The target is a DUF2399 domain-containing protein from Micromonospora sp. KC723.

Target sequence: MKHALTLREIRRLAPLRLAPQTVHVCENPRVLEAAADVGAAAAIVCTMGNPTTVTLALLDAVMESPDVRLLYHGDFDWPGIAIADRIMRRYHAQPWQFMAADYRWAVAQATERGTPQQPLTGRASETPWDPALSSAMAETATAIHEEAVIGRLLDDLRRRR

Starting binder sequence: MSELVDPNGPFIVIVQDKSGRIEAFRANAEQVKRVIRLIEENGDFDPDNPADASGVVILLVRL

This is the structural model for those sequences.
Amino acid sequence: MKHALTLREIRRLAPLRLAPQTVHVCENPRVLEAAADVGAAAAIVCTMGNPTTVTLALLDAVMESPDVRLLYHGDFDWPGIAIADRIMRRYHAQPWQFMAADYRWAVAQATERGTPQQPLTGRASETPWDPALSSAMAETATAIHEEAVIGRLLDDLRRRR
Amino acid sequence: MSELVDPNGPFIVIVQDKSGRIEAFRANAEQVKRVIRLIEENGDFDPDNPADASGVVILLVRL
């Protein structure tokens, strides 16, 4: 039996299933896996890299509900910043633990734990939602990927929220 | 596909395959993880066109 849905059917599902009206958006599927393991009650959309036409159509359908907020987290690297800027501009999404303080916390955690730090490479991008983030990333020159901060993201995804 | 579907599962999973077809089904937590792994391992992505692998969309919504 096929369980396929059309884009129209996806749009109808999103407004009826969103309580408490916050939708978390992530890039890395490891966040989805962890959320499923803990039985998270939050609604989560995973872009799995660059957002596709279907991903954007899903997010468009989600945002048709007037009470929905989008919270976005992505990689702290320049491609991740560019994706985040696109999503925030399109949907007026808010950063989900995606500010300079969150970046500095993640770098400090990697240092404290002795985790090898990945060099930040590529062309710098602005972070209009927090200009200090771009500055902190350029100054520290370390990339932090979502996998490194999953535990902190899960704290927000628990049912009590 | 029945191994990836739990009609009483608390989650709705929505995926797009390489042909652009969208599939949605109920699942439990273990099945969510298996779907993610199948997409990553079995070439539901086109590695020669990673931007078109953007046809993989996973929505986790607890019912």

Every structure and every effect on binding described here is a computational prediction, not a measurement.

## Round 1

Do lysine in place of Arg62 and glutamine in place of Leu63 make the starting design, the first baseline, a weaker binder?

Prediction: Yes, it is expected to be weaker, so the baseline stays. Binder Arg62 hydrogen-bonds to the backbone of target Gly39 and rests against Ala40 and Ala41, while binder Leu63 has no consistent partner. The variant cannot be placed reliably. Losing arginine's contacts may be responsible, but neither mutation is tested alone.

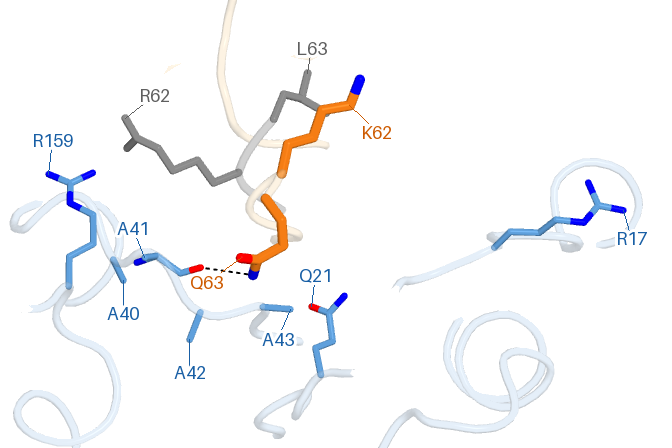
Lysine and glutamine (orange) in place of Arg62 and Leu63 (gray), with target residues including Ala40 to Ala43 (blue). Only one of the repeated predictions is pictured each time, with dashes for its possible hydrogen bonds; some don't hold up in repeat predictions, and the text doesn't count them.

## Round 2

How does a binder with leucine in place of Gln16, glutamate in place of Arg26 and isoleucine in place of Ser54 compare with the baseline in affinity?

Prediction: Its computed affinity falls short, and it is dropped. In the baseline, Gln16 touches target Val54, Ser54 makes a backbone hydrogen bond with target Thr52, and Arg26 has no regular contact. The variant's position is uncertain, leaving the cause unresolved.

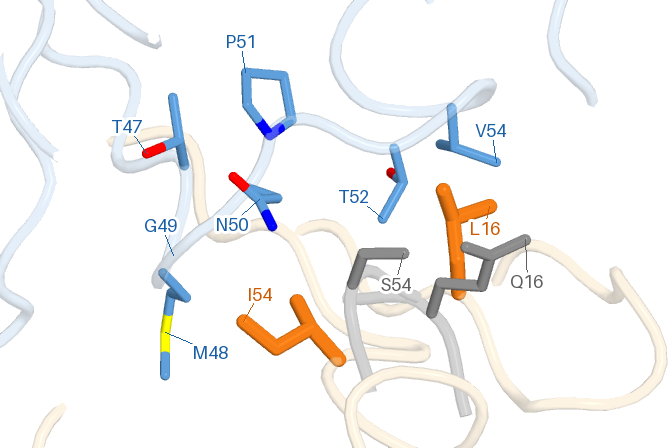
Leucine in place of Gln16 and isoleucine in place of Ser54, overlaid on the earlier pose near target Thr52 and Val54.

## Round 3

Would you expect glutamate in place of Arg37 and valine in place of Leu60 in the binder to destabilise the complex?

Prediction: Yes, it is likely much destabilised, and neither is kept. Binder Arg37 forms a salt bridge with target Glu33, though it also lies near positively charged Arg30. Binder Leu60 contacts target Leu32, Ala36 and Ile44, pairing backbones with the last. No dependable arrangement emerges for the variant. Glutamate may repel Glu33, and the shorter valine may underfill the hydrophobic patch.

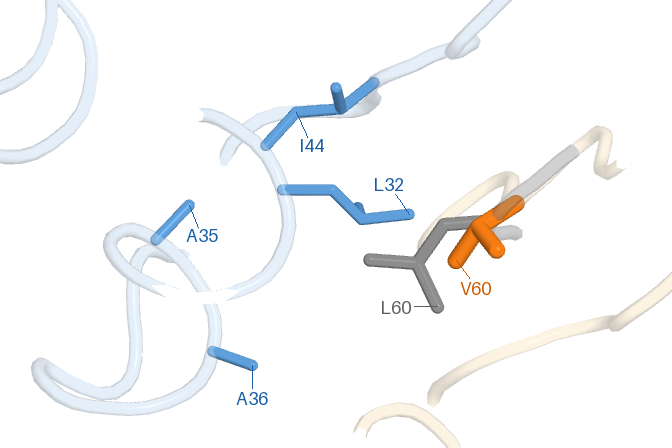
Valine in place of Leu60, beside target Leu32, Ala35, Ala36 and Ile44.

## Round 4

Would lysine in place of Arg37 and glutamate in place of Val57 be a step backward for this binder?

Prediction: Yes, modelled binding worsens greatly, so the baseline stands. Binder Val57 sits in a loop against target Val54, Thr55 and Leu58; the variant has no trustworthy placement. Lysine preserves the positive charge that pairs with target Glu33, so burying glutamate against a largely nonpolar surface is the likelier, though unproven, cause.

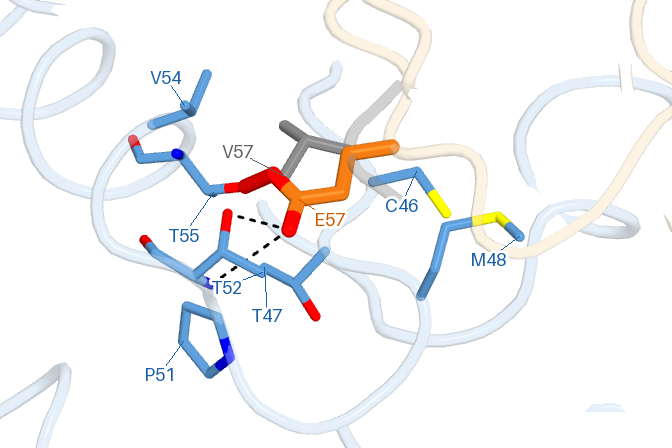
Glutamate in place of Val57, near target Met48, Val54 and Thr55.

## Round 5

How would glutamine in place of Ile58 change the binder's engagement with the target?

Prediction: It weakens predicted engagement, so isoleucine stays. On the binder's third strand, Ile58 leans on target Leu32 and shares a backbone hydrogen bond with Cys46. With glutamine, the binding mode is unclear, suggesting that this strand pairing needs hydrophobic support.

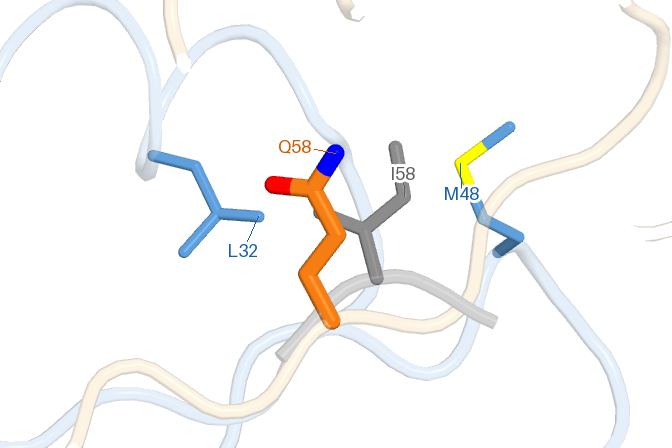
Glutamine in place of Ile58, beside target Leu32 and Met48.

## Round 6

Does arginine in place of Ile22 make this design a weaker binder?

Prediction: No, it is expected to be far stronger, and it becomes the baseline. On the binder's second strand, Ile22 touches target Leu5, whereas arginine lies against Ile10. The binder shifts, and its Leu60 loses packing with target Ala36 and Ile44. Arginine's long stem can cover a nonpolar residue while its charge stays in water, but these contacts do not explain so large a gain.

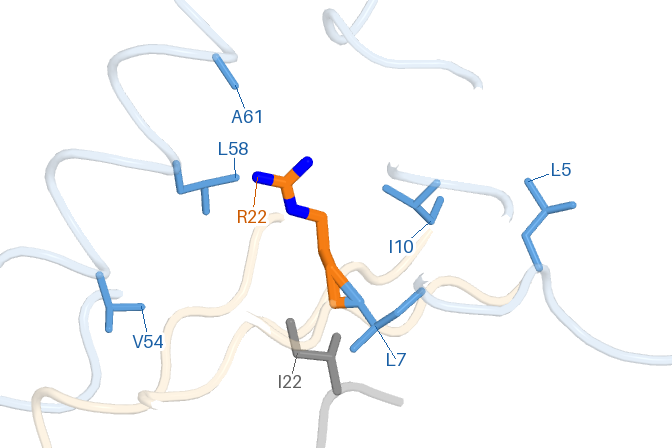
Arginine in place of Ile22, near target Leu5, Leu7 and Ile10.

## Round 7

How does the binder's affinity with proline in place of Glu40 compare with the baseline's?

Prediction: Computed affinity falls far short, and glutamate is retained. Binder Glu40 forms a salt bridge with target Arg30, despite nearby Glu33. The variant finds no convincing position. Proline removes the charge and lacks the backbone hydrogen that helices use, so it may both break the bridge and distort the binder's helix.

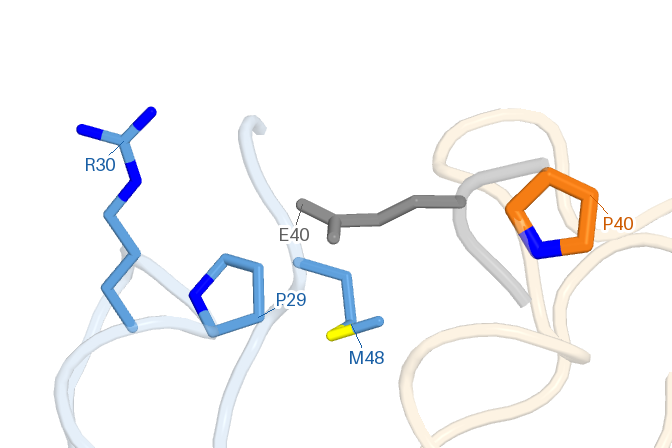
Proline in place of Glu40, beside target Pro29, Arg30 and Met48.

## Round 8

Would you expect leucine in place of the binder's Ile36 to destabilise the complex?

Prediction: Yes, the complex is likely destabilised, and the mutation is discarded. Ile36 fits against target Pro29, Leu32 and Glu33; leucine trades Pro29 for Met48. As the binder moves, its Glu40 meets target Pro29 and its Ile58 loses target Met48. The two side chains have the same size, so branching probably matters here.

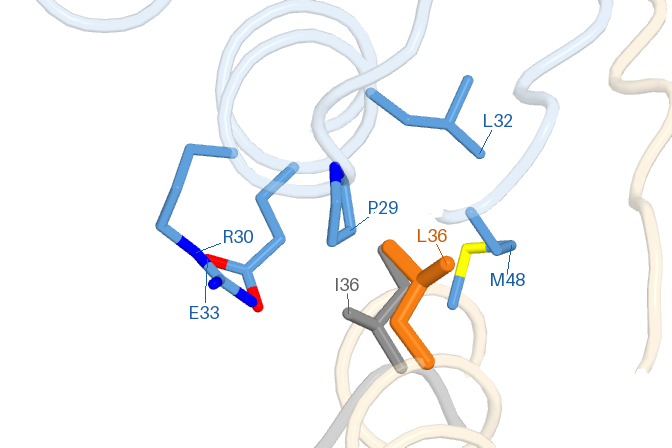
Leucine in place of Ile36, among target Pro29, Leu32, Glu33 and Met48.

## Round 9

Would valine in place of Arg21, isoleucine in place of Val32 and glutamate in place of Leu60 set this binder back?

Prediction: Yes, predicted binding worsens, and none is kept. Binder position 21 gains a contact with target Arg12, and position 32 stays on Ala36. Glutamate gives up leucine's contact with target Leu32 and backbone bond with Ile44, lying against Ala41 and Ala42 instead. The repositioned binder gains packing on target Ile10, Leu13 and Gly39 but loses some on Asp37 and Val54. Disrupted strand pairing is a plausible cause, though it is not isolated.

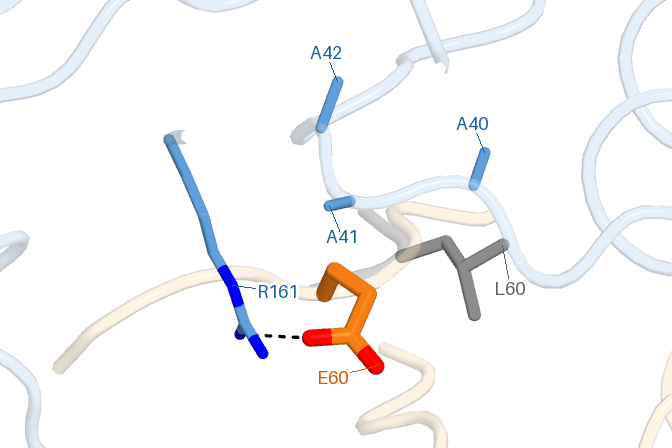
Glutamate in place of Leu60, near target Ala40 to Ala42, with the old binder overlaid on the new pose.

## Round 10

How would leucine in place of Phe25 change the binder's engagement with the target?

Prediction: Modelled engagement is about unchanged, so phenylalanine stays. Binder Phe25 has no consistent partner in this baseline, while leucine reaches target Leu7 as the binder shifts. An added hydrophobic contact need not bring a net gain.

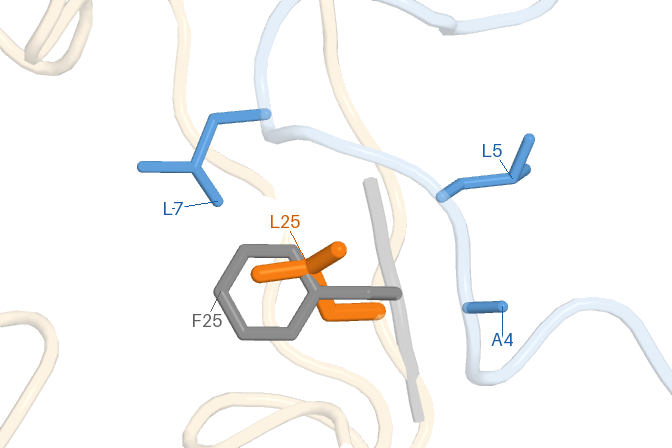
Leucine in place of Phe25, beside target Ala4, Leu5 and Leu7.

## Round 11

Do tyrosine in place of Phe11, methionine in place of Gln16 and methionine in place of Lys33 make this design a weaker binder?

Prediction: Yes, it is expected to be far weaker and is set aside. The binder shifts, yet all three positions keep their packing partners: target Ala36 for 11, Val54 for 16, and Glu33 and Asp37 for 33. Tyrosine even adds a hydrogen bond to the Ala36 backbone. Methionine, however, cannot make Lys33's salt bridge with Asp37, which may contribute to the loss.

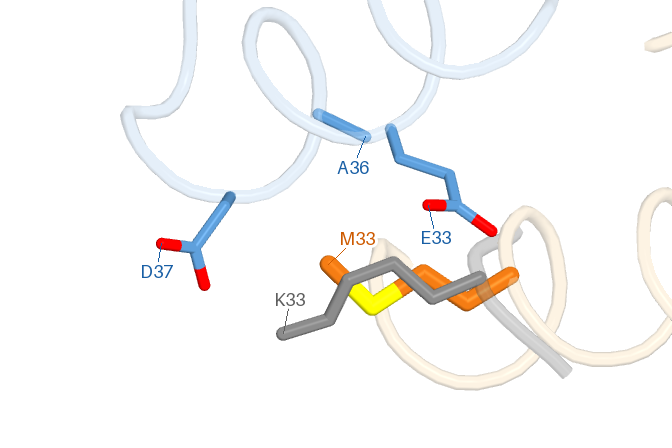
Methionine in place of Lys33, beside target Glu33, Ala36 and Asp37.

## Round 12

How does a binder with aspartate in place of Lys33 measure up to the baseline in affinity?

Prediction: Its computed affinity falls far short, so lysine stays. The variant has no reliable docking position. This single mutation removes the partner of target Asp37 and puts a negative charge where it would face both Asp37 and Glu33, probably turning attraction into repulsion.

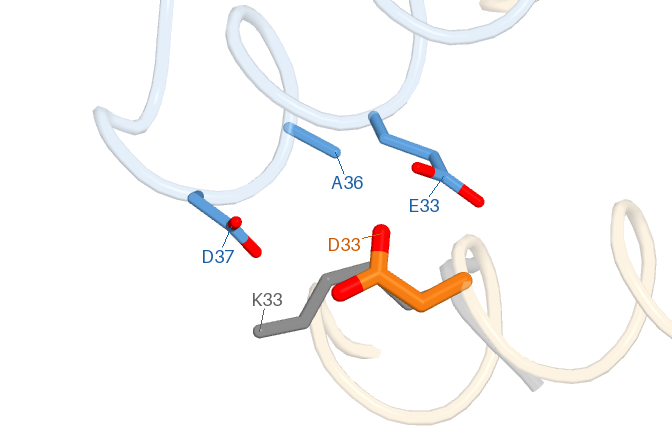
Aspartate in place of Lys33, beside target Glu33, Ala36 and Asp37.

## Round 13

Would you expect arginine in place of Asn49 and proline in place of Arg62 in the binder to destabilise the complex?

Prediction: No, the complex is likely stabilised, and both enter the baseline. Position 49 has no lasting target contact before or after. Arg62 touches target Gly39, Ala40 and Ala41 and hydrogen-bonds to the Gly39 backbone; proline instead covers Ala41, Ala42 and Ala43. The binder shifts, bringing its Phe11 onto target Gly39 and its Ile14 and Arg22 onto target Leu16. A compact nonpolar ring may suit this alanine-rich loop, although the credit cannot be divided between the mutations.

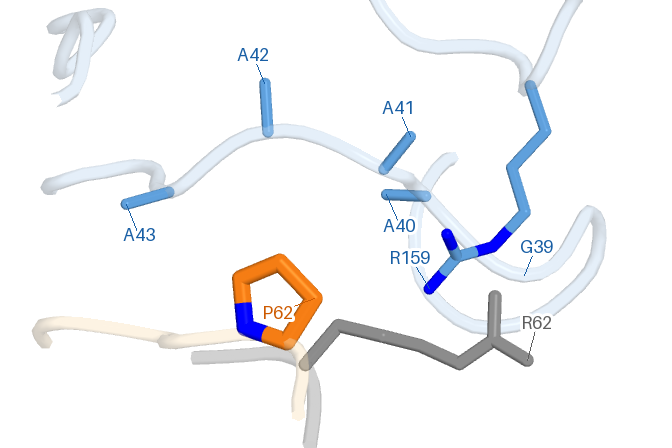
Proline in place of Arg62, along target Gly39 to Ala43.

## Round 14

Would leucine in place of Arg22, valine in place of Phe25 and asparagine in place of Val57 be a step backward for this binder?

Prediction: Yes, modelled binding worsens, and the baseline holds. Arg22 and Phe25 rest on target Leu16 and Leu7, respectively, whereas leucine only grazes Leu7 and Leu58, and valine His3. Asparagine keeps target Thr55 and Leu58 and hydrogen-bonds to the Thr55 backbone, but loses Thr47 and Val54. Binder Gln16 gains contacts with target Ala57 and Leu58, while binder Ile14 loses Leu16. The new interactions apparently fail to repay the lost hydrophobic packing.

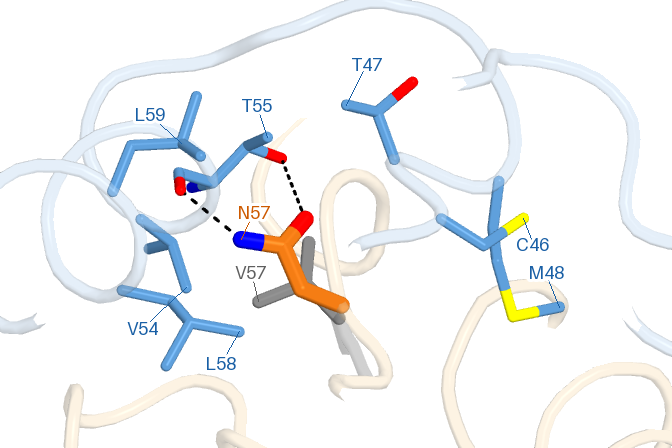
Asparagine in place of Val57, near target Thr47, Val54, Thr55 and Leu58.

## Round 15

How would alanine in place of Gln16, lysine in place of Arg34 and proline in place of Val57 change the binder's engagement?

Prediction: They strengthen predicted engagement, and all are carried forward. Gln16 lies against target Val54 and Leu58, while alanine merely brushes Val54; position 34 has no regular partner either way. Proline keeps valine's contacts with target Val54, Thr55 and Leu58, losing Thr47. Binder Val32 gains target Leu32, while binder Arg22 and Lys33 lose packing with Leu16 and Asp37, respectively. Proline may stiffen the loop while keeping it nonpolar, but no mutation is isolated.

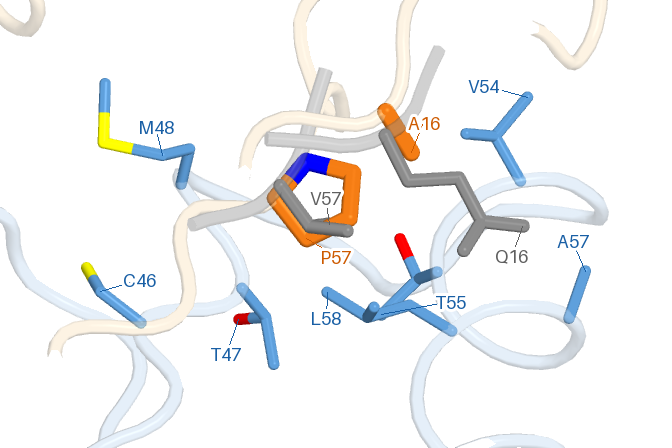
Proline in place of Val57 and alanine in place of Gln16, near target Val54, Thr55 and Leu58.

## Round 16

Do glutamate in place of Arg26 and glutamine in place of Lys33 make this design a weaker binder?

Prediction: Yes, it is expected to be weaker, and neither is adopted. Binder position 26 stays without a consistent partner. Lys33 lies along target Glu33 and bridges to Asp37, whereas neutral glutamine only skims Glu33. The lost salt bridge fits the other results at this position, though the charge reversal at 26 could contribute.

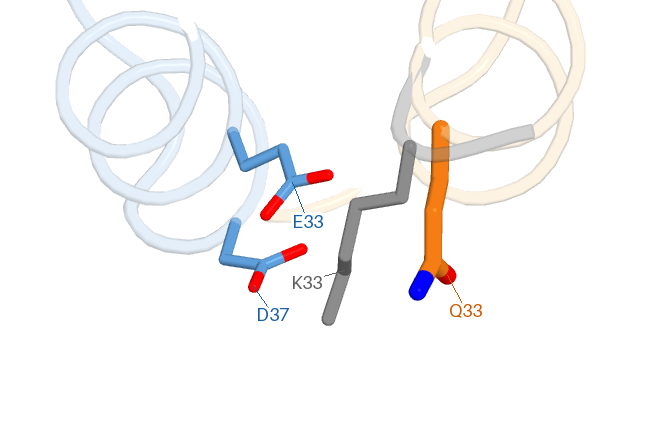
Glutamine in place of Lys33, beside target Glu33 and Asp37.

## Round 17

How does a binder with isoleucine in place of Val61 compare with the baseline in affinity?

Prediction: Its computed affinity matches closely, so valine stays. Both side chains make only glancing contact with target Leu18 and Ala43, so the extra carbon probably has little to act on.

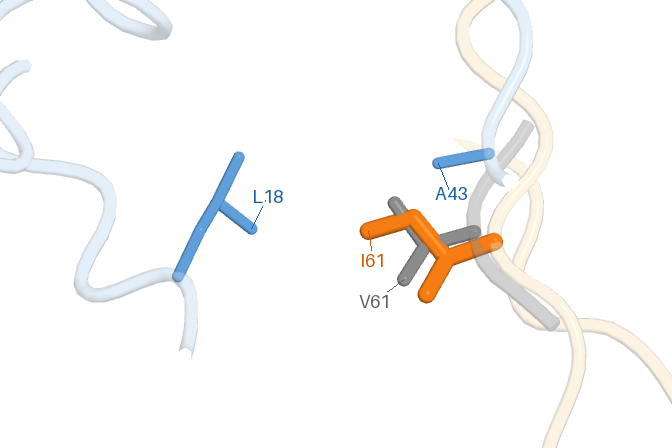
Isoleucine in place of Val61, beside target Leu18 and Ala43.

## What the predictions favor

The best design combines the mutations of rounds 6, 13 and 15. Its interface is modelled with confidence, and it is predicted to bind far better than the start.

Final binder sequence: MSELVDPNGPFIVIVADKSGRREAFRANAEQVKKVIRLIEENGDFDPDRPADASGVPILLVPL

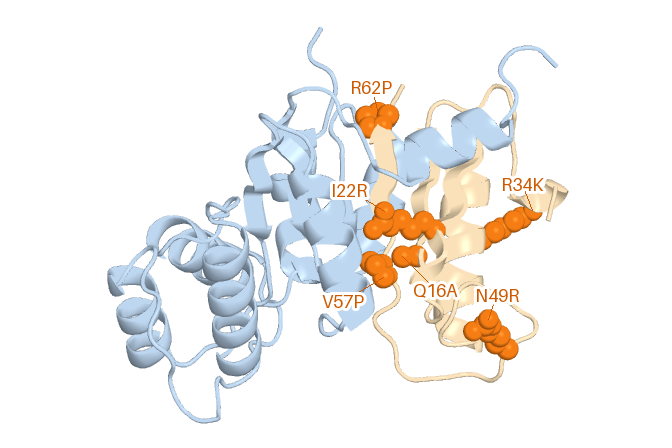
The final complex, with the target pale blue, the binder pale orange and side chains that differ from the start as orange spheres.

The predictions favor a hydrophobic binder strand in which Ile58 and Leu60 pair backbones with target Cys46 and Ile44 and cover Leu32, with binder Leu59 on target Val45. Compact nonpolar residues flank it: Pro57 against target Val54, Thr55 and Leu58, and Pro62 along target Ala40 to Ala43. Both prolines arrive with other mutations, so their individual value is inferred.

On the binder's helix, the predictions favor isoleucine at 36 against target Pro29 and Leu32, and positively charged lysine at 33 opposite target Asp37. Nonpolar binder Phe11, Ala29 and Val32 surround target Ala36. Arginine is strongly favored over isoleucine at binder position 22, although it has no consistent contact in the final complex.

The predictions argue against neutral or acidic replacements for binder Lys33, proline at helical position 40, and polar or charged side chains at 57, 58 and 60, with the evidence at 57 and 60 coming only from combined mutations.